Designing a minibinder against a Pseudonocardia antitoxin

The target is an antitoxin from Pseudonocardia, possibly a single domain of it.

Target sequence: MFGYASGVWVPEVLSFREFRTALAATLKRVQEPEAEPVFVGAHRKPEAVVMSVARYEQLIGAAQRRADVDEALASVRAEGLEPSAEGLALLDGVAAGSVSTGEARERVLARYRR

Starting binder sequence: KKLKKILEKIKKKEAKALQSVEAELKKAKKNKKPGTIKVEVDGEEFVVPLKANKLNKKNIKKIKKRIMRLIEIRFILMVDAVIEADEEEEEEEE

A model of the two together, with the target as the first chain:
């Protein structure tokens, strides 16, 4: 009957015909600042996604930041070092984009000066 | 004091790694060869695949920014870990 959970998002999926008919409108729609991506596919199966170039670049950037943090962390641990809990929290912020690397550097160096 | 010397050494390694990235990207751009860009920083190798059709100035600048960010993150974590280890040692030897 139903199958949703709080916080779970069910994508809107356009059929091939619907997408062709609404092409221009779909492109305008995905340009909206908080617009959700539009999925296209047969029989409710998402086969492709339409999003703005800006949204795409934002997603790729976030994925790259997370990968960079994970790789750097593994590298430091491979040398036998373990960052502090504060340092790990700062790098989670860097991966999320809420903390710049410059800000993270300053906070770590401030710990040295305490 | 003692920690300050260690931190300055780490900062010098970061600066040299950033220069190395600059040099490797110049070689990749000049040679115009598709493949991977490998950058070694402090014994760690960072590998970025690079397709020939993406060897333009804009994409090389984006790749440079990403590699430099990765190097900076590594040095931030290294600095944090060294400070953490030094604070543990300080209570016994200072």
């Amino acid at each position: 009957m139903f199958g949703y959970a709080s916080g779970v998002w069910v994508p809107e999926v356009l059929s091939f015909r619907e997408f062709r008919t609404a092409l221009a409108a779909t492109l305008k729609r995905v340009q909206e600042p908080e617009a959700e991506p539009v999925f296209v596919g047969a029989h409710r199966k998402p086969e492709a996604v339409v999003m703005s170039v800006a949204r795409y670049e934002q997603l790729i950037g976030a994925a790259q930041r997370r990968a960079d943090v994970d790789e750097a962390l593994a590298s430091v641990r491979a040398e036998g070092l373990e960052p502090s809990a504060e340092g790990l929290a700062l790098l989670d912020g860097v991966a999320a984009g809420s903390v710049s690397t410059g800000e993270a550097r300053e906070r770590v160096l401030a710990r040295y000066r305490r | 004091k003692k920690l300050k010397k260690i931190l300055e050494k780490i900062k010098k390694k970061e600066a040299k790694a950033l220069q190395s990235v600059e040099a490797e990207l110049k070689k990749a751009k000049k040679n115009k060869k598709p493949g991977t860009i490998k950058v070694e920083v402090d014994g760690e190798e960072f590998v970025v695949p690079l397709k020939a059709n993406k060897l333009n100035k804009k994409n090389i600048k984006k790749i440079k920014k990403r590699i430099m960010r990765l190097i900076e993150i590594r040095f931030i974590l290294m600095v944090d870990a060294v400070i953490e280890a030094d604070e543990e040692e300080e209570e016994e030897e200072e």

Nothing here was tested in the laboratory: all structures and effects on binding are a model's predictions.

What happens when L7H is made in the first helix of the starting binder, which serves as the template? The result is a predicted loss. Leucine rests against the target's Y112, whereas histidine leaves that ring and only grazes target R105. Binder R69 picks up a contact with target T101, but the more polar histidine probably costs a useful hydrophobic contact. The template stays as it is.

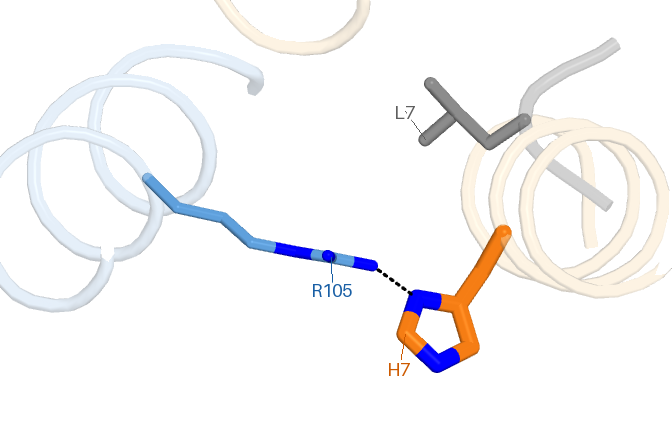
L7H is shown near target R105 with the old binder laid onto the new pose, the old side chain in gray, the new one in orange and the target in blue. Each close-up shows one of several predicted models, with close polar atoms joined by dashes; the discussion ignores those that don't recur across predictions.

How does the binder fare with L3I and K4R in its first helix and E84M in its second? The set is predicted to be tolerated, and is not kept. Isoleucine lies against target Y112 as leucine did, and arginine, like lysine, only brushes it. Methionine stays against target S84 but cannot form glutamate's salt bridge to target R111, which suggests that this charge pair is dispensable.

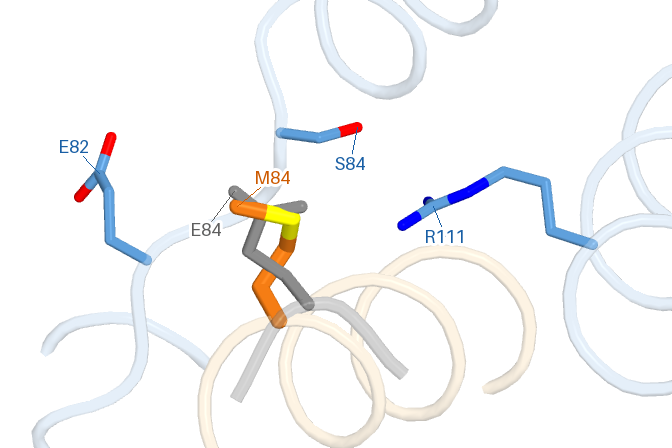
E84M is shown with target E82, S84 and R111.

What does V79M do in the binder's second helix? It brings a predicted gain and becomes the template. Valine sits against target V108, while the longer, flexible methionine lightly touches target R105, V108 and L109. Binder K4 settles against target Y112, but binder F46 and M78 lose contact with target E71 and L81, respectively. Wider reach over a partly hydrophobic surface may help, though such light contacts do not clearly explain the gain.

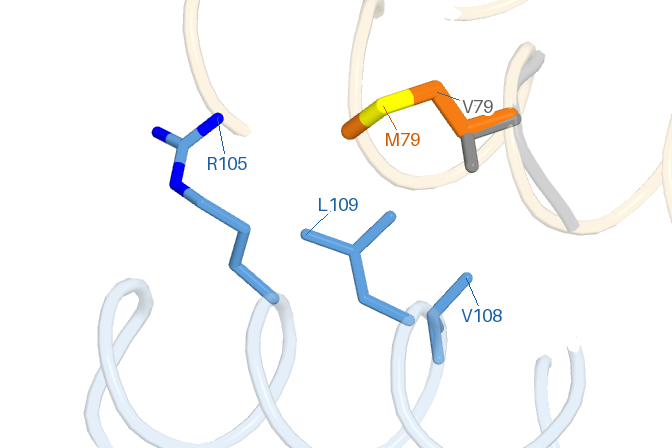
V79M is shown with target R105, V108 and L109.

What follows from L77G, in the same helix? The mutation is predicted to be tolerated, leaving the template unchanged. Leucine fits among the target's A72, L73, P83 and L91, whereas glycine barely reaches target V76 and P83. Removing a hydrophobic side chain and adding a poor helix former would usually be costly, and the contacts do not explain why it is not.

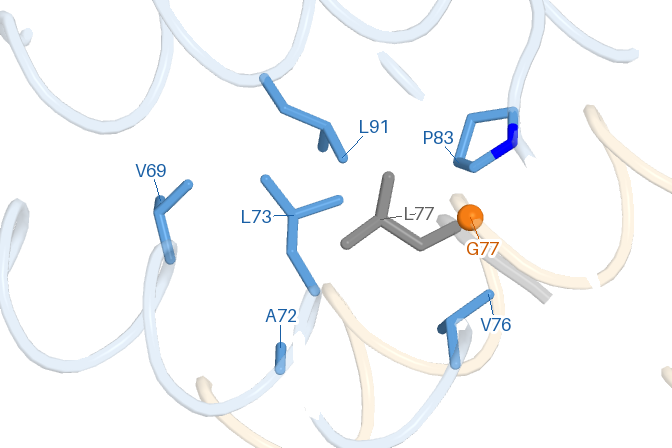
L77G is shown with target V69, A72, L73, V76, P83 and L91.

And what of L77M? Predicted binding is about the same, so leucine stays. Methionine covers the same hydrophobic patch and adds target V76, which binder M78 now meets too. Binder I73 loses target L91, and binder R74 exchanges its bonds to target S75 and E79 for a salt bridge with target E71. Taken with the glycine result, this suggests that position 77 is not very demanding.

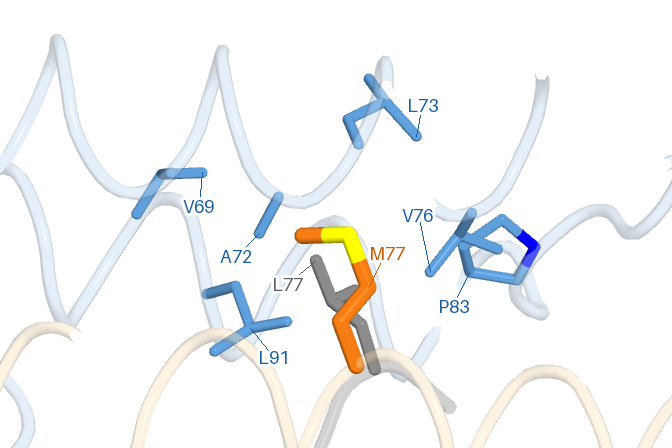
L77M is shown with target V69, A72, L73, V76, P83 and L91.

How do K62R, R66M and I73Y, all in the second helix, change things? Together they are predicted to be neutral, and none is carried forward. Position 62 gives up its salt bridge to target E57, and position 66 loses both its salt bridge to target D68 and its contact with target Q64. Tyrosine keeps isoleucine's hold on target V69, L91 and V94 and also meets D68, while binder E72 and I76 loosen around target T101. An aromatic ring evidently can fit at 73, although gains and losses may be cancelling.

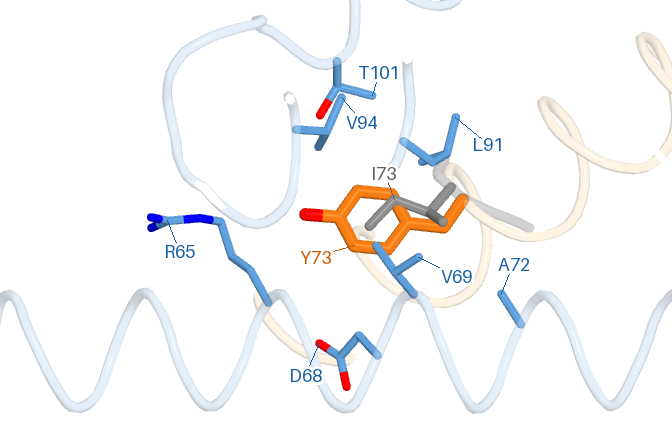
I73Y is shown with target residues including D68, V69, L91 and V94.

What comes of combining R66Y, I73N and D80F in that helix? This trial is a large predicted loss and is discarded. No reliable bound pose emerges, so only the old contacts offer clues. Binder D80 hydrogen-bonds to the backbone and side chain of target S84 and pairs with target R111, which a phenylalanine side chain cannot do. Asparagine is a polar substitute for an isoleucine set among hydrophobic residues, and tyrosine lacks the charge that R66 offers target D68. The blame cannot be assigned to any one of them.

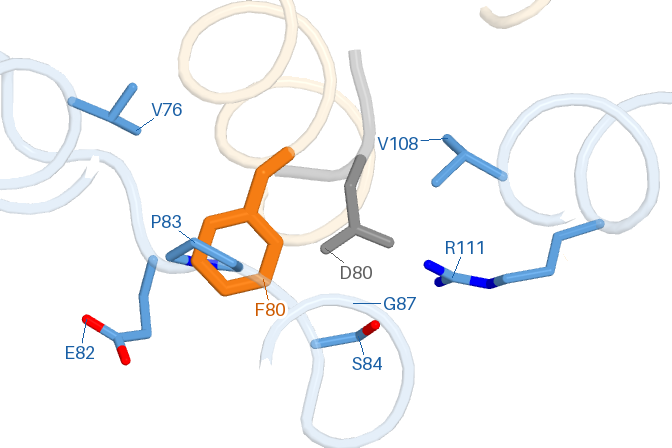
D80F is shown with the variant laid onto the earlier design's pose, near target residues including P83, S84, V108 and R111.

What is the effect of E84D alone? It is predicted to be tolerated, and the template keeps glutamate. The shorter aspartate still touches target S84 but no longer bridges to target R111, while binder L77 gains contact with target V76. As with methionine here, the salt bridge seems to matter little.

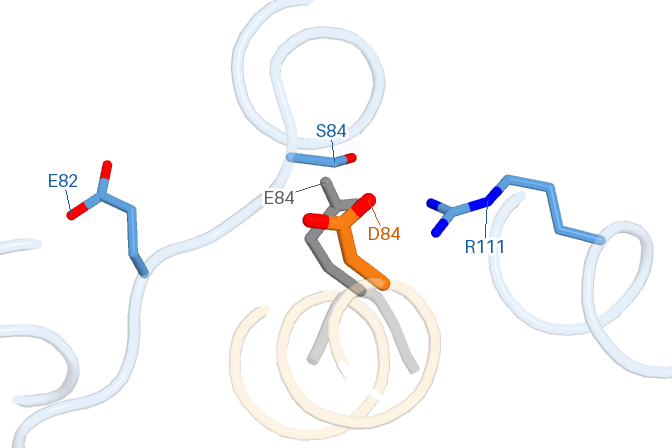
E84D is shown with target E82, S84 and R111.

How does the design respond to L3I with the second-helix mutations E72V and R74E? The combination is predicted to be severely damaging and is dropped. The model cannot place this binder with confidence. Valine cannot make E72's hydrogen bond to target T101. R74 had bonded to target S75 and E79, so a glutamate there would face an acidic neighbor. Because L3I appeared in a tolerated set, suspicion falls on the other mutations, and charge repulsion is a plausible but unproven cause.

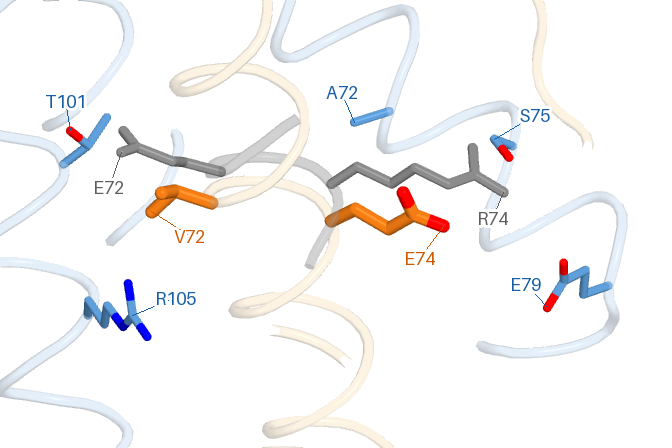
R74E and E72V are shown with target A72, S75, E79, T101 and R105.

What does L70A do in the second helix? It is predicted to be advantageous, and the template takes it on. Alanine touches target D68 just as leucine did. Binder L77 and M78 both gain contact with target V76, while binder R74 loses its salt bridge to target E79 and binder D80 leaves target P83. A small, helix-favoring residue may suit the spot beside an aspartate better than a bulky hydrophobic one, letting the helix settle differently.

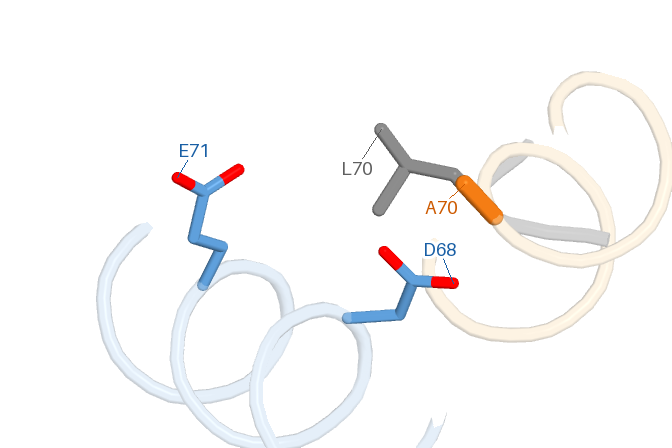
L70A is shown with target D68 and E71.

What happens with K1N at the binder's tip, plus R69T and E84Q in the second helix? The trial yields a predicted gain, and all three mutations enter the template. Position 1 has no lasting target contact either way. Binder R69 paired with target D68 but also brought its positive charge close to target R65; threonine drops both interactions and still rests on R65. Glutamine replaces the salt bridge to target R111 with a hydrogen bond, keeps target S84 and adds target P83. Relief of repulsion and extra packing could each contribute, but neither is isolated.

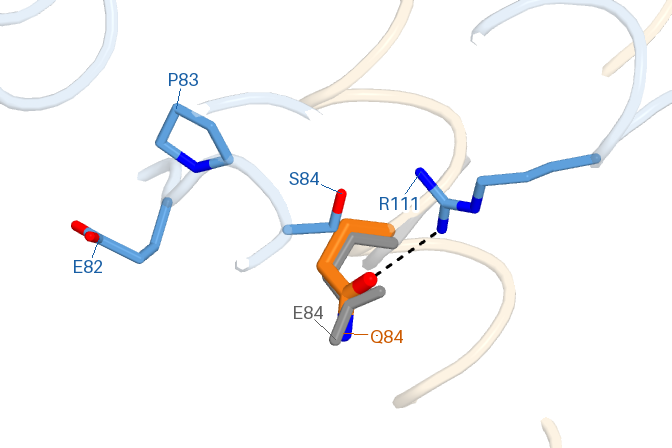
E84Q is shown with target E82, P83, S84 and R111.

How do K4E and L7W in the first helix fare alongside M78I in the second? They are predicted to be damaging, so the template stands. Glutamate moves onto target Y112 and gains a backbone hydrogen bond, but tryptophan leaves Y112 for target R105 and L109. Isoleucine only skims target V76, where methionine sat firmly. Binder K11, L77 and I83 also lose hydrophobic partners. The departure from Y112 echoes L7H, hinting that leucine suits position 7, though the other mutations may share the cost.

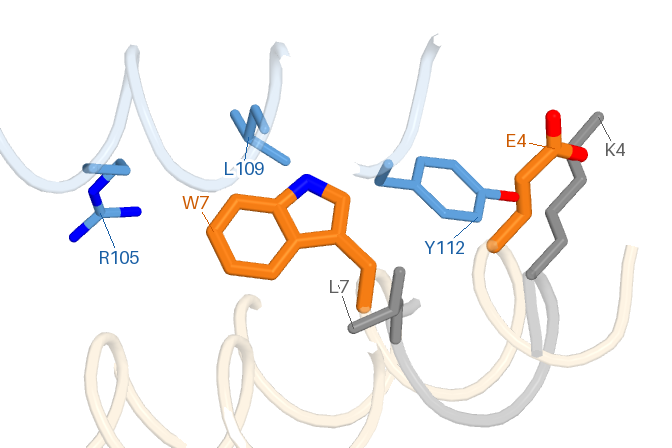
L7W and K4E are shown with target R105, L109 and Y112.

What results from R66A, E72R and E87L in the second helix? There is no appreciable predicted change, and they are set aside. Alanine loses arginine's contacts with target Q64 and D68. Arginine at 72 still lies on target T101 but without the hydrogen bond, and leucine forfeits the salt bridges to target R111 and R114. These polar links appear to contribute little, perhaps because water competes for them.

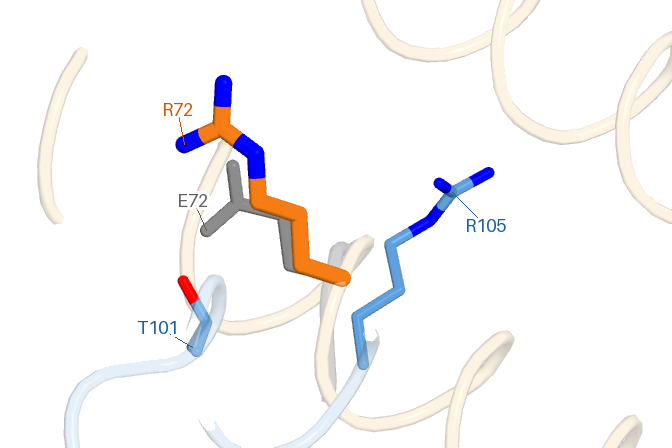
E72R is shown with target T101 and R105.

And with K11E in the first helix, joined by R66K and E72K in the second? This set is predicted to be tolerated and is not adopted. Glutamate only grazes target L109, against which K11 rested. Lysine at 66 keeps target Q64 but not the salt bridge to target D68, and lysine at 72 touches target T101 without a hydrogen bond. Even charge reversals seem acceptable at these sites.

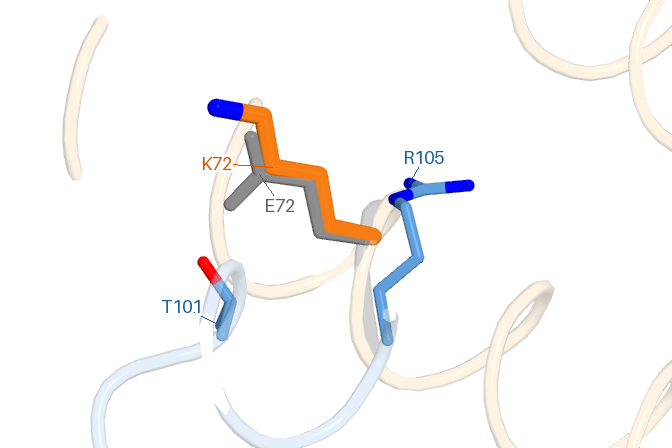
E72K, from the combined variant, is shown with target T101 and R105.

What does E72K do by itself? It is predicted to be neutral, so glutamate remains. Lysine again keeps the contact with target T101 and loses the hydrogen bond, while binder M79 comes against target R105. With the mutation isolated, the evidence is firmer that position 72 needs neither that bond nor a negative charge.

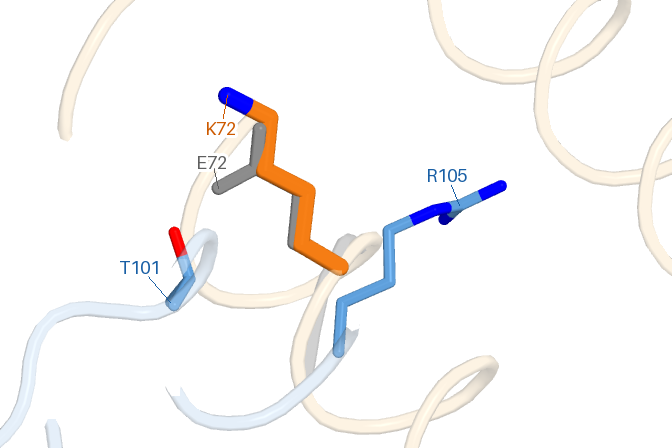
E72K, as a single mutation, is shown with target T101 and R105.

How does L77A affect the template? The change is predicted to be tolerated and is not retained. Alanine keeps target A72 but gives up target L73, P83 and L91, and binder T69, I73 and A81 each shed some packing. In line with glycine and methionine, this suggests that a position can look central to the interface while its side chain has little influence on predicted binding.

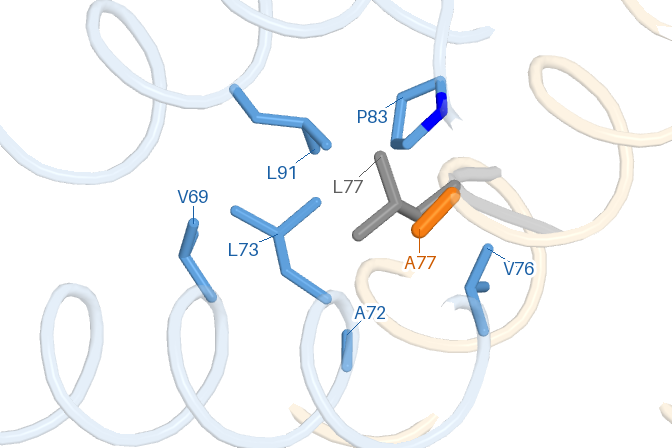
L77A is shown with target V69, A72, L73, V76, P83 and L91.

What is the outcome of L3Y in the first helix with I73F and V82T in the second? A large loss is predicted, and the template is kept. Tyrosine stays on target Y112 and adds a backbone hydrogen bond. Phenylalanine retains isoleucine's partners and also reaches target R65 and T101, while threonine, like valine, scarcely meets target L81. Binder M79 packs more closely, but binder K11 and T69 lose contacts and binder E72 trades its hydrogen bond for a salt bridge. These shifts do not explain so large a loss, and since tyrosine was accepted at 73, ring size alone is an unconvincing cause.

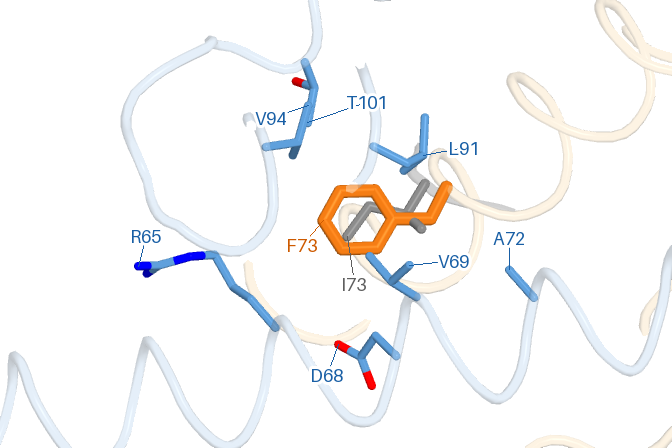
I73F is shown with target residues including R65, D68, V69, L91, V94 and T101.

The best design overall carries K1N, R69T, L70A, V79M and E84Q. It represents a large predicted gain over the start, and its interface is modelled with confidence.

Final binder sequence: NKLKKILEKIKKKEAKALQSVEAELKKAKKNKKPGTIKVEVDGEEFVVPLKANKLNKKNIKKIKKRIMTAIEIRFILMMDAVIQADEEEEEEEE

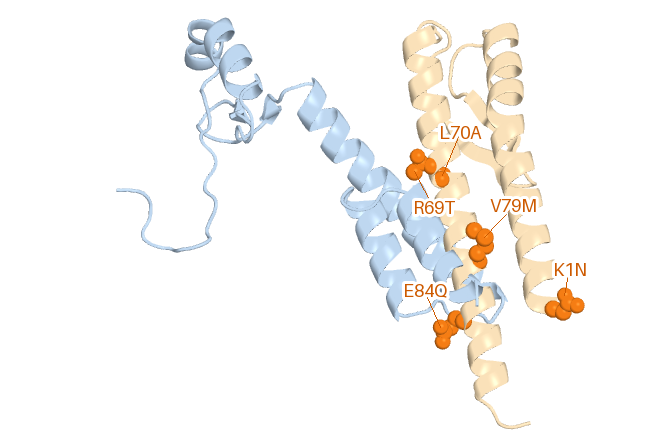
The whole final complex is shown with the target in pale blue, the binder in pale orange and the side chains that differ from the start as orange spheres.

For this target, the predictions favor a binder whose second helix lays hydrophobic side chains along the target's helices: I73 against target V69, L91 and V94, I76 against target T101, A104 and R105, and I83 against target V108, R111 and Y112. Binder D80 supplies polar bonds to target S84 and R111, and binder R74 a positive charge beside target E71. These roles rest mainly on modelled contacts, since none of these residues was changed alone. From the first helix, the predictions favor aliphatic residues at 3 and 7 against target Y112.

Single mutations support leucine at binder position 7, a small alanine at 70 and methionine at 79. Uncharged threonine at 69 and glutamine at 84 are favored as part of a group. Positions 66, 72, 77 and 87 appear permissive. The predictions argue against histidine at 7 and, less firmly because they came with other mutations, against tryptophan at 7, a small polar residue at 73, an acid at 74 and an aromatic residue at 80. They also warn against the combination of L3Y, I73F and V82T, where added contacts accompany much weaker predicted binding.